The surface this antibody Fv covers is a patch of loops on an acyltransferase from Actinomycetota, possibly a single domain of the enzyme. The patch mixes nonpolar side chains, including methionine, leucine and tryptophan, with glycines, arginines and aspartates. All structures and binding effects described here are computed, and none is measured.

Target sequence: MFPQTTIFGEKYIRIGTDTMIGSNVALSAGMMPGQECFSDPVVSIGDRVLIGRGSGIVGHLSIVIEDDVWTGHNVYITDQNQDHVE

Starting Fv: VH: EVQLVESGGGLVQPGGSLRLSCAASGFTLDDAIMHWVRQAPGKGLEWVASISSNIDVTYYADSVKGRFTISADTSKNTAYLQMNSLRAEDTAVYYCARTSARRSSGGLDYWGQGTLVTVSS VL: DIQMTQSPSSLSASVGDRVTITCRASQSIRNYLAWYQQKPGKAPKLLIYSASTLQSGVPSRFSGSRSGTDFTLTISSLQPEDFATYYCQQDFRYFVLTFGQGTKVEIK

Computed backbone of the complex, before any changes:
Amino acid sequence: MFPQTTIFGEKYIRIGTDTMIGSNVALSAGMMPGQECFSDPVVSIGDRVLIGRGSGIVGHLSIVIEDDVWTGHNVYITDQNQDHVE
Amino acid sequence: EVQLVESGGGLVQPGGSLRLSCAASGFTLDDAIMHWVRQAPGKGLEWVASISSNIDVTYYADSVKGRFTISADTSKNTAYLQMNSLRAEDTAVYYCARTSARRSSGGLDYWGQGTLVTVSS
Amino acid sequence: DIQMTQSPSSLSASVGDRVTITCRASQSIRNYLAWYQQKPGKAPKLLIYSASTLQSGVPSRFSGSRSGTDFTLTISSLQPEDFATYYCQQDFRYFVLTFGQGTKVEIK
């Protein structure tokens, strides 16, 4: 259980092992109106990722965060055309 | 120019308390995981505690859980180890060290010089 | 818990010798292993991370390798300044660190 994390569309979100998520993080995965979702999962977070407090990850098509990525706090990550975050 | 400087070591009786400080420069604590690692005289390295202010978590070795508290003051860029209920087996040189955000799987790239804690009657 | 078993506990070698130190993890830690050098009275110094990546400023005579859960630190040609104790450390967990017991390298 990640403390104080808001999750929407969790069936489209994959989170790897030993990944840690800070407080007040929002994770959201879902299609926009009129969109057909083509990525399963829409949000893929790798192993050993650290997501800083107050951050948001909002996917509609495909967001991939590779293993060992650290974000800073209050970071917003979203897709427009399948982005890759390293 | 990354530097870690420990302070606060000394001689203390069993059951006593001591607070160690680790002043960091050349980086911000939010960009690292900070660790305390100790070394008893003539012995190997033993991990004690870790803190990430970026994700607000702390972890402790079983041998110190309930007695030691790791903390950080990001405004002073300083980590602390509050040691209570000290025992003879806590006698060691205490190092602070970091895991850098830029090398999240790159080991402990910077260490302080160490501060000696002696627990003896 | 992940245990790191390091061997040998000590060794003696001459300047110019090839020195090999091994470390075995009690479970898979992928390539998340670091090697440190510690001289008497000094803090440890990072030599190698991610099993085989040389830390900046470390001489190229140091190298690391992995075979499964077995990890090796090699010094290709031992120098007088390499007299020290060497530690492996599993870097698989960010917050629960485990060190090998150390290998003391003495120069004849």

Binder residues carry HC for the heavy chain or LC for the light chain, and unprefixed residues belong to the target. Numbering runs sequentially along each chain, not by an antibody scheme. Each design is made from and compared with the template, the best design so far. At first that is the starting Fv, which cannot be placed reliably on the target.

Design 1 makes LC R93Y in CDR-L3, trading a positive charge with unknown contacts for an aromatic ring. Once this variant is adopted, the binder is predicted to bind the target more loosely. Its position is also uncertain, so no contacts explain the loss, and the mutation is dropped.

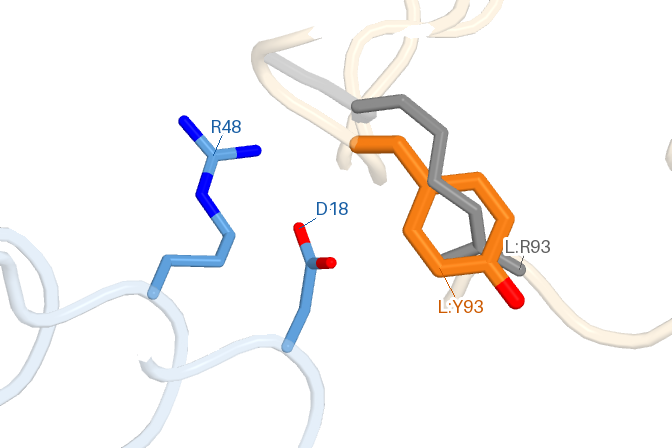
LC R93Y near Asp18 and Arg48, with the old side chain gray, the new one orange and target residues blue. These views use one predicted model apiece and draw its polar contacts as dashes; some don't hold up in repeat predictions, and the text doesn't count them.

Design 2 makes HC D30Y in CDR-H1, replacing a small acid whose partners are likewise unknown. HC D30Y probably impairs binding in the model. Again there is no dependable structure to interpret, and the starting Fv remains the template.

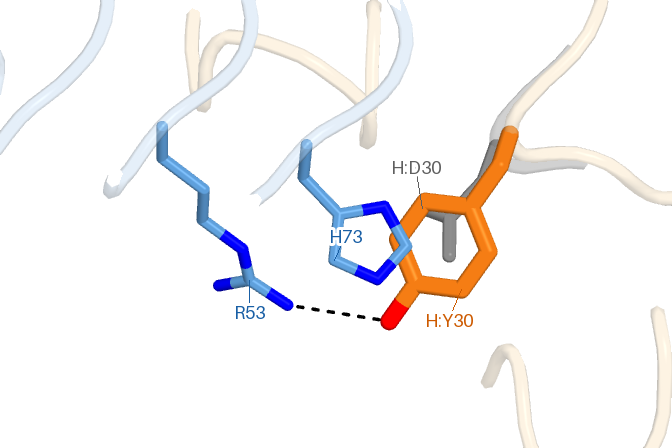
HC D30Y beside target residues Arg53 and His73.

Design 3 combines HC A101R in CDR-H3 with LC D91I in CDR-L3. Neither original residue has assignable contacts. With both mutations in place, the binder plausibly binds the target better, by computation, and becomes the template.

A defined pose now emerges. HC Arg101 lies against Trp70 and hydrogen-bonds to the backbone of Trp70 and Thr71, while LC Ile91 bonds through its own backbone to Arg48. Arginine offers reach and hydrogen-bond donors that alanine lacks, and isoleucine may be easier to bury than aspartate. Either could account for the gain.

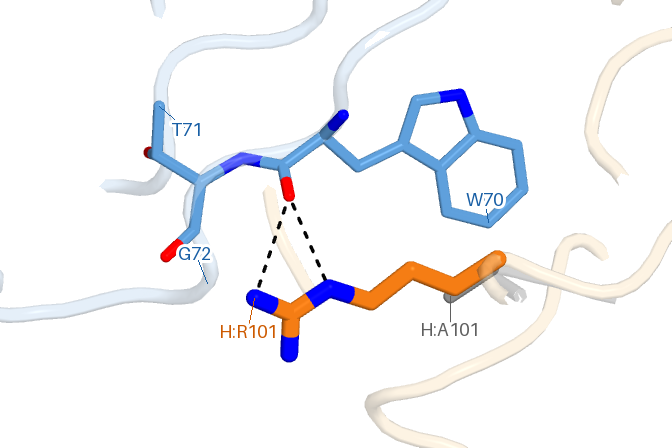
HC A101R with target residues Trp70, Thr71 and Gly72.

Design 4 makes HC I55L in CDR-H2, where isoleucine rests on Met20, Gly22 and Leu50. What this produces is essentially unaltered predicted binding, and the template stays. Leucine adds contact with Ile51 and a backbone-to-backbone bond with Ser23, and its neighbours gain bonds to Ser23 and Thr71. However, HC Thr99 leaves Trp70, HC Arg101 loses its Thr71 bond, and LC Tyr94 loses its Trp70 bond. The gains and losses seem to cancel.

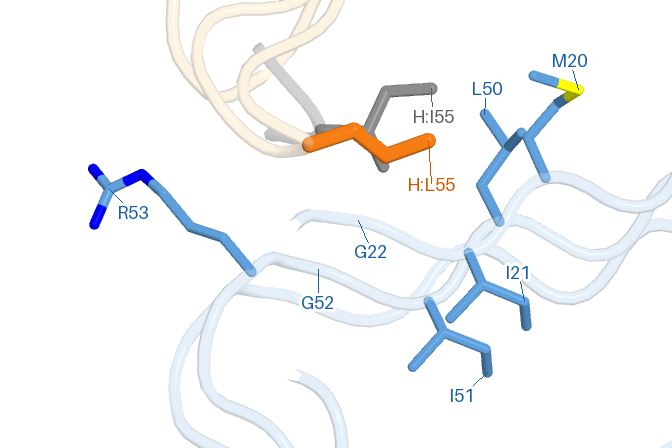
HC I55L among target residues Met20, Gly22, Leu50 and Ile51.

Design 5 pairs HC D56Q with LC Y32N. HC Asp56 forms a salt bridge with Arg53, while LC Tyr32, in CDR-L1, lies against Arg48 and Asp68 and hydrogen-bonds to the latter. The pair greatly weakens predicted binding and is discarded. No reliable pose remains. Glutamine lacks the charge for a salt bridge and asparagine lacks tyrosine's reach and broad face, so either mutation could be responsible.

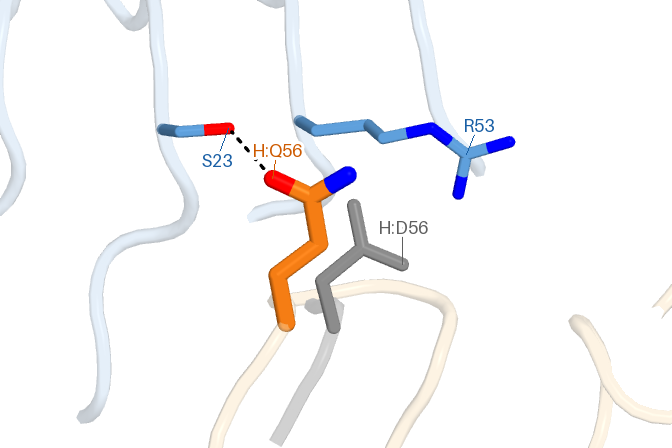
HC D56Q next to target residues Ser23 and Arg53.

Design 6 makes HC D56Y and HC R101I, changing both the acid paired with Arg53 and the arginine that holds Trp70 and Thr71. As long as these are included, the binder is expected to underperform the template, so neither is kept. Its placement becomes uncertain. Tyrosine cannot supply the negative charge, and isoleucine's side chain cannot donate hydrogen bonds, both plausible costs.

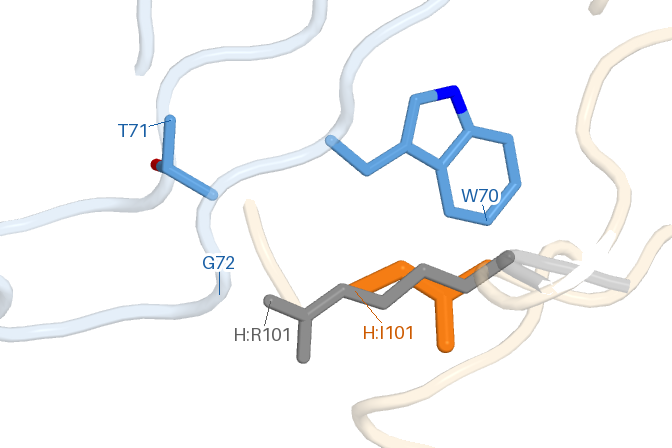
HC R101I with target residues Trp70, Thr71 and Gly72.

Design 7 makes HC N54T and HC Y59L in CDR-H2. HC Asn54 touches Gly72, hydrogen-bonds to the His73 backbone and pairs backbone to backbone with Arg53, while HC Tyr59 rests on Met20. With this variant adopted, the binder is predicted to bind about as before, and the template is unchanged. HC Thr54 keeps only the Arg53 bond, and HC Leu59 finds no lasting partner. The lost contacts apparently contribute little here.

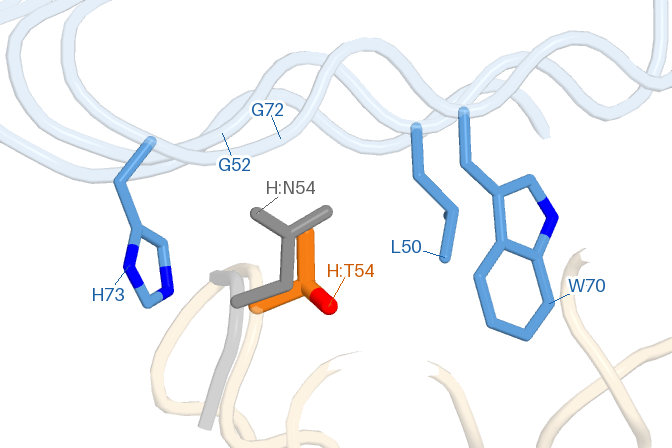
HC N54T near target residues Gly52, Trp70, Gly72 and His73.

Design 8 combines HC D31M with HC R101N. HC Asp31 only grazes Trp70, whereas HC Arg101 lies along it and bonds to the target backbone. The pair probably impairs binding, according to the model, and is set aside. Both new residues merely brush Trp70, although HC Asn54 gains a bond to the Thr71 backbone. Since HC position 31 is marginal either way, the shortened reach at HC position 101 is the likelier cause.

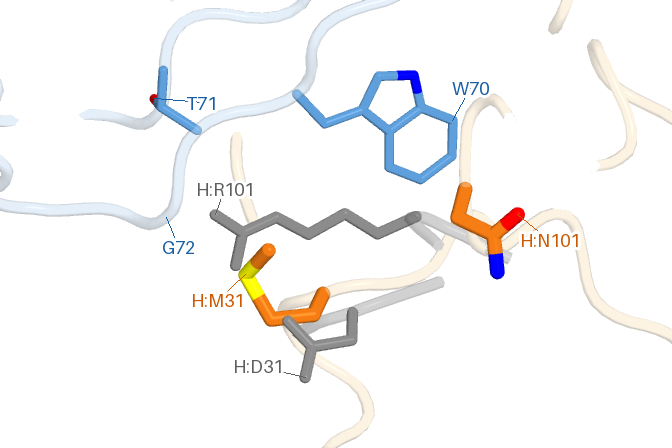
HC R101N and HC D31M with target residues Trp70, Thr71 and Gly72.

Design 9 joins HC N54T with the reversion LC I91D. The outgoing asparagine contacts Arg53, Gly72 and His73, and the isoleucine's backbone bonds to Arg48. With these in place, the modelled binder plausibly binds worse, and the template stands. The pose is no longer well defined. Because HC Thr54 is tolerated in design 7, suspicion falls on LC Asp91, although it is not tested alone.

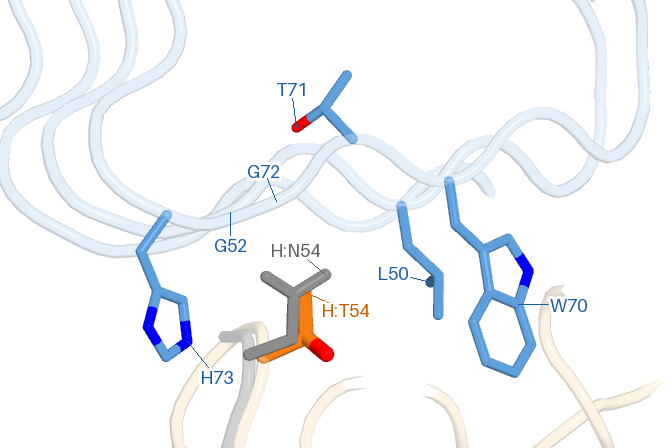
HC N54T among target residues Leu50, Trp70, Thr71, Gly72 and His73.

Design 10 makes HC R101Y and LC Y94G. HC Arg101 engages Trp70 and Thr71. LC Tyr94 nestles against Arg48, Leu50 and Trp70, hydrogen-bonding to Trp70 and the Arg48 backbone. What the pair produces is far weaker predicted binding, and it is dropped. The Fv can no longer be placed with confidence, perhaps because Trp70 loses support from both chains at once.

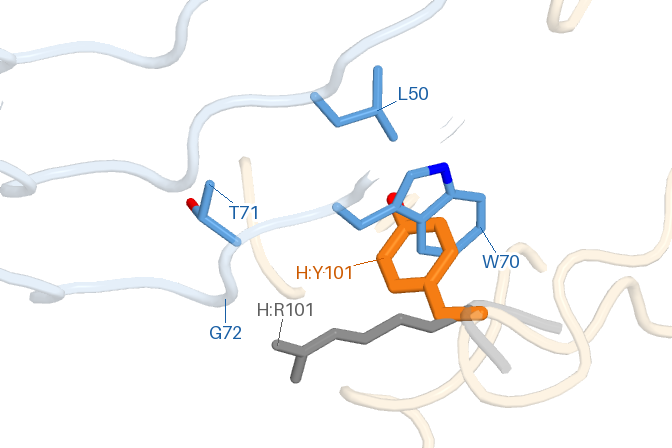
HC R101Y laid onto the template's pose, with target residues Leu50, Trp70, Thr71 and Gly72.

Design 11 pairs HC Y59E, at the ring touching Met20, with LC I91D, at the residue whose backbone meets Arg48. Together they weaken computed binding, and neither is kept. HC Glu59 makes no stable contact, HC Asn54 shifts from Gly72 to the Thr71 backbone, and HC Arg101 loses its Thr71 bond. LC Asp91 retains the backbone bond, so any cost there presumably comes from its side chain. A nearby arginine does not guarantee that an acid will help.

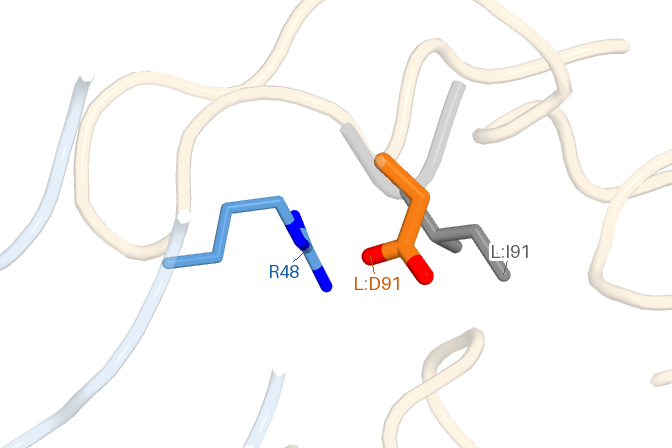
LC I91D beside target residue Arg48.

Design 12 makes HC D30N and LC Y94D. HC Asp30 touches and hydrogen-bonds to His73, and LC Tyr94 spans Arg48, Leu50 and Trp70. As long as both mutations are included, the binder is expected to fall far short of the template, which stays. No trustworthy pose results. The echo of design 10 suggests that losing the tyrosine is costly, since a short, charged aspartate poorly suits the leucine and tryptophan surface.

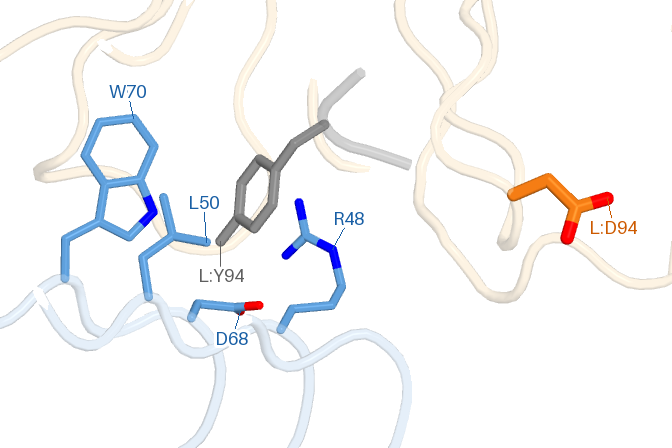
LC Y94D laid onto the template's pose, with target residues Arg48, Leu50, Asp68 and Trp70.

Design 13 makes LC Y94F alone, removing just the hydroxyl from the tyrosine that bonds to Trp70 and the Arg48 backbone. Once this change is made, the binder is predicted to hold the target more loosely, so tyrosine stays. Phenylalanine still touches Arg48 and Leu50 but loses the hydrogen bonds and the Trp70 contact. HC Asn54 and HC Arg101 also shift as in design 11. The hydroxyl therefore appears to matter, probably by anchoring the ring.

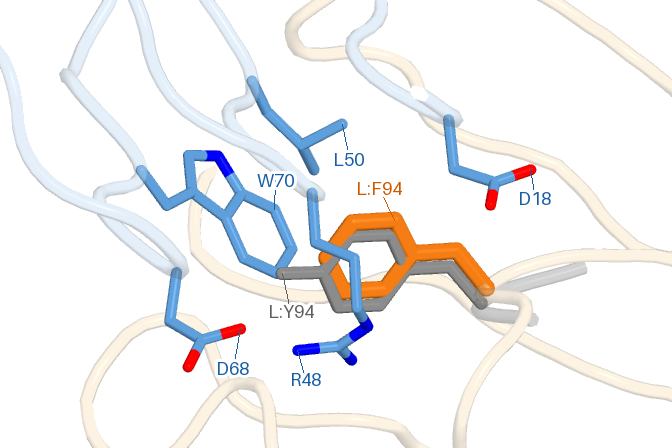
LC Y94F among target residues Arg48, Leu50, Asp68 and Trp70.

Design 14 makes LC F92L in CDR-L3, where phenylalanine contributes only a bond from its backbone to Arg48. With LC F92L in place, the binder plausibly binds better in the model, and this becomes the template. Leucine keeps the bond and also settles against Arg48. Its smaller, branched side chain may fit along the arginine more easily than a rigid ring does.

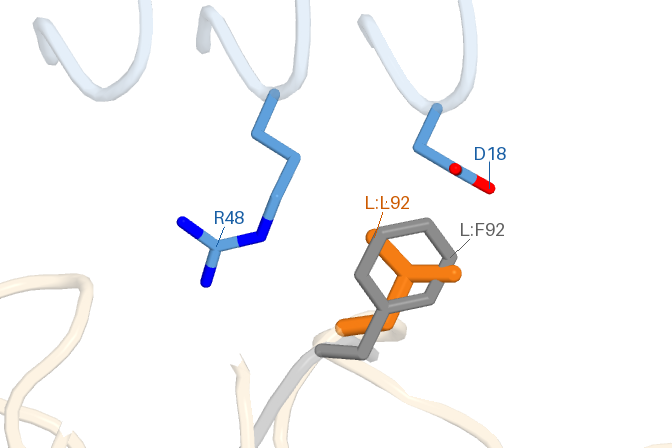
LC F92L with target residues Asp18 and Arg48.

Design 15 combines HC N54D with HC I55L. In this template, HC Asn54 touches Gly72 and pairs with the Arg53 backbone, while HC Ile55 covers Met20, Gly22 and Leu50. What the pair produces is tighter predicted binding, and both mutations enter the template.

HC Asp54 keeps those contacts, bonds further to Arg53 through its backbone, and both touches and hydrogen-bonds to Trp70 and His73. HC Leu55 extends to Ile51 and Gly52 and pairs with the Ser23 backbone. Elsewhere, LC Leu92 reaches Asp18 and LC Tyr94 gains a bond to Arg48. In exchange, HC Asp30 loses its His73 bond, HC Asp56 its salt bridge and HC Thr99 its Trp70 contact. A carboxylate suits the ring NH donors of tryptophan and histidine. Since HC I55L alone is neutral on an earlier template, the aspartate or the combination likely drives the gain.

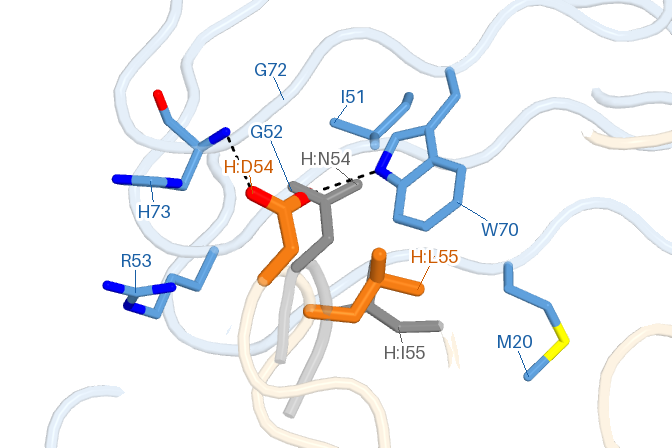
HC N54D and HC I55L among target residues Met20, Ile51, Arg53, Trp70 and His73.

Design 16 makes LC L92G, removing a side chain that lies against Asp18 and Arg48 from a residue whose backbone bonds to Arg48. LC L92G sharply weakens predicted binding and is not kept. The pose becomes unreliable. Glycine could in principle still make the backbone bond, so lost packing or a floppier loop is the likelier explanation.

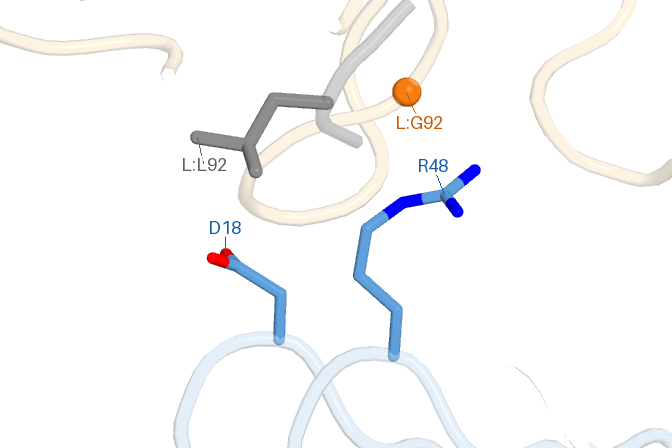
LC L92G laid onto the template's pose, with target residues Asp18 and Arg48.

The best design overall is design 15, carrying HC N54D, HC I55L, HC A101R, LC D91I and LC F92L. It is predicted to bind far better than the starting Fv, although confidence in its modelled interface is only moderate.

Final Fv: VH: EVQLVESGGGLVQPGGSLRLSCAASGFTLDDAIMHWVRQAPGKGLEWVASISSDLDVTYYADSVKGRFTISADTSKNTAYLQMNSLRAEDTAVYYCARTSRRRSSGGLDYWGQGTLVTVSS VL: DIQMTQSPSSLSASVGDRVTITCRASQSIRNYLAWYQQKPGKAPKLLIYSASTLQSGVPSRFSGSRSGTDFTLTISSLQPEDFATYYCQQILRYFVLTFGQGTKVEIK

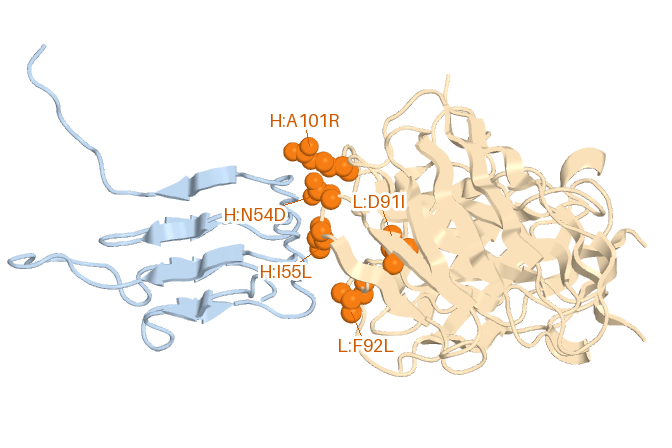
The whole final complex, with the target pale blue, the binder pale orange and side chains that differ from the start as orange spheres.

The predictions favor a binder that holds Trp70 and Arg48 together. Around Trp70, they prefer a long hydrogen-bond donor, arginine, at HC 101, and aspartate at HC 54 paired with leucine at HC 55, which covers the nonpolar Met20 and Leu50 surface. Around Arg48, they prefer leucine at LC 92, tyrosine with its hydroxyl at LC 94 and, less certainly, isoleucine at LC 91 and tyrosine at LC 32. Complementary charges complete the modelled interface: LC Arg30 meets Asp47 and Asp67, LC Arg93 meets Asp18, and HC Asp30 meets Arg53.

The clearest things to avoid are glycine at LC 92 and loss of the LC Tyr94 hydroxyl, and tyrosine at LC 93 or HC 30 also fares poorly in the starting Fv. Evidence from paired mutations further argues against removing the ring at LC 94, replacing HC Arg101, restoring the acid at LC 91, or giving up HC Asp56 and LC Tyr32 together.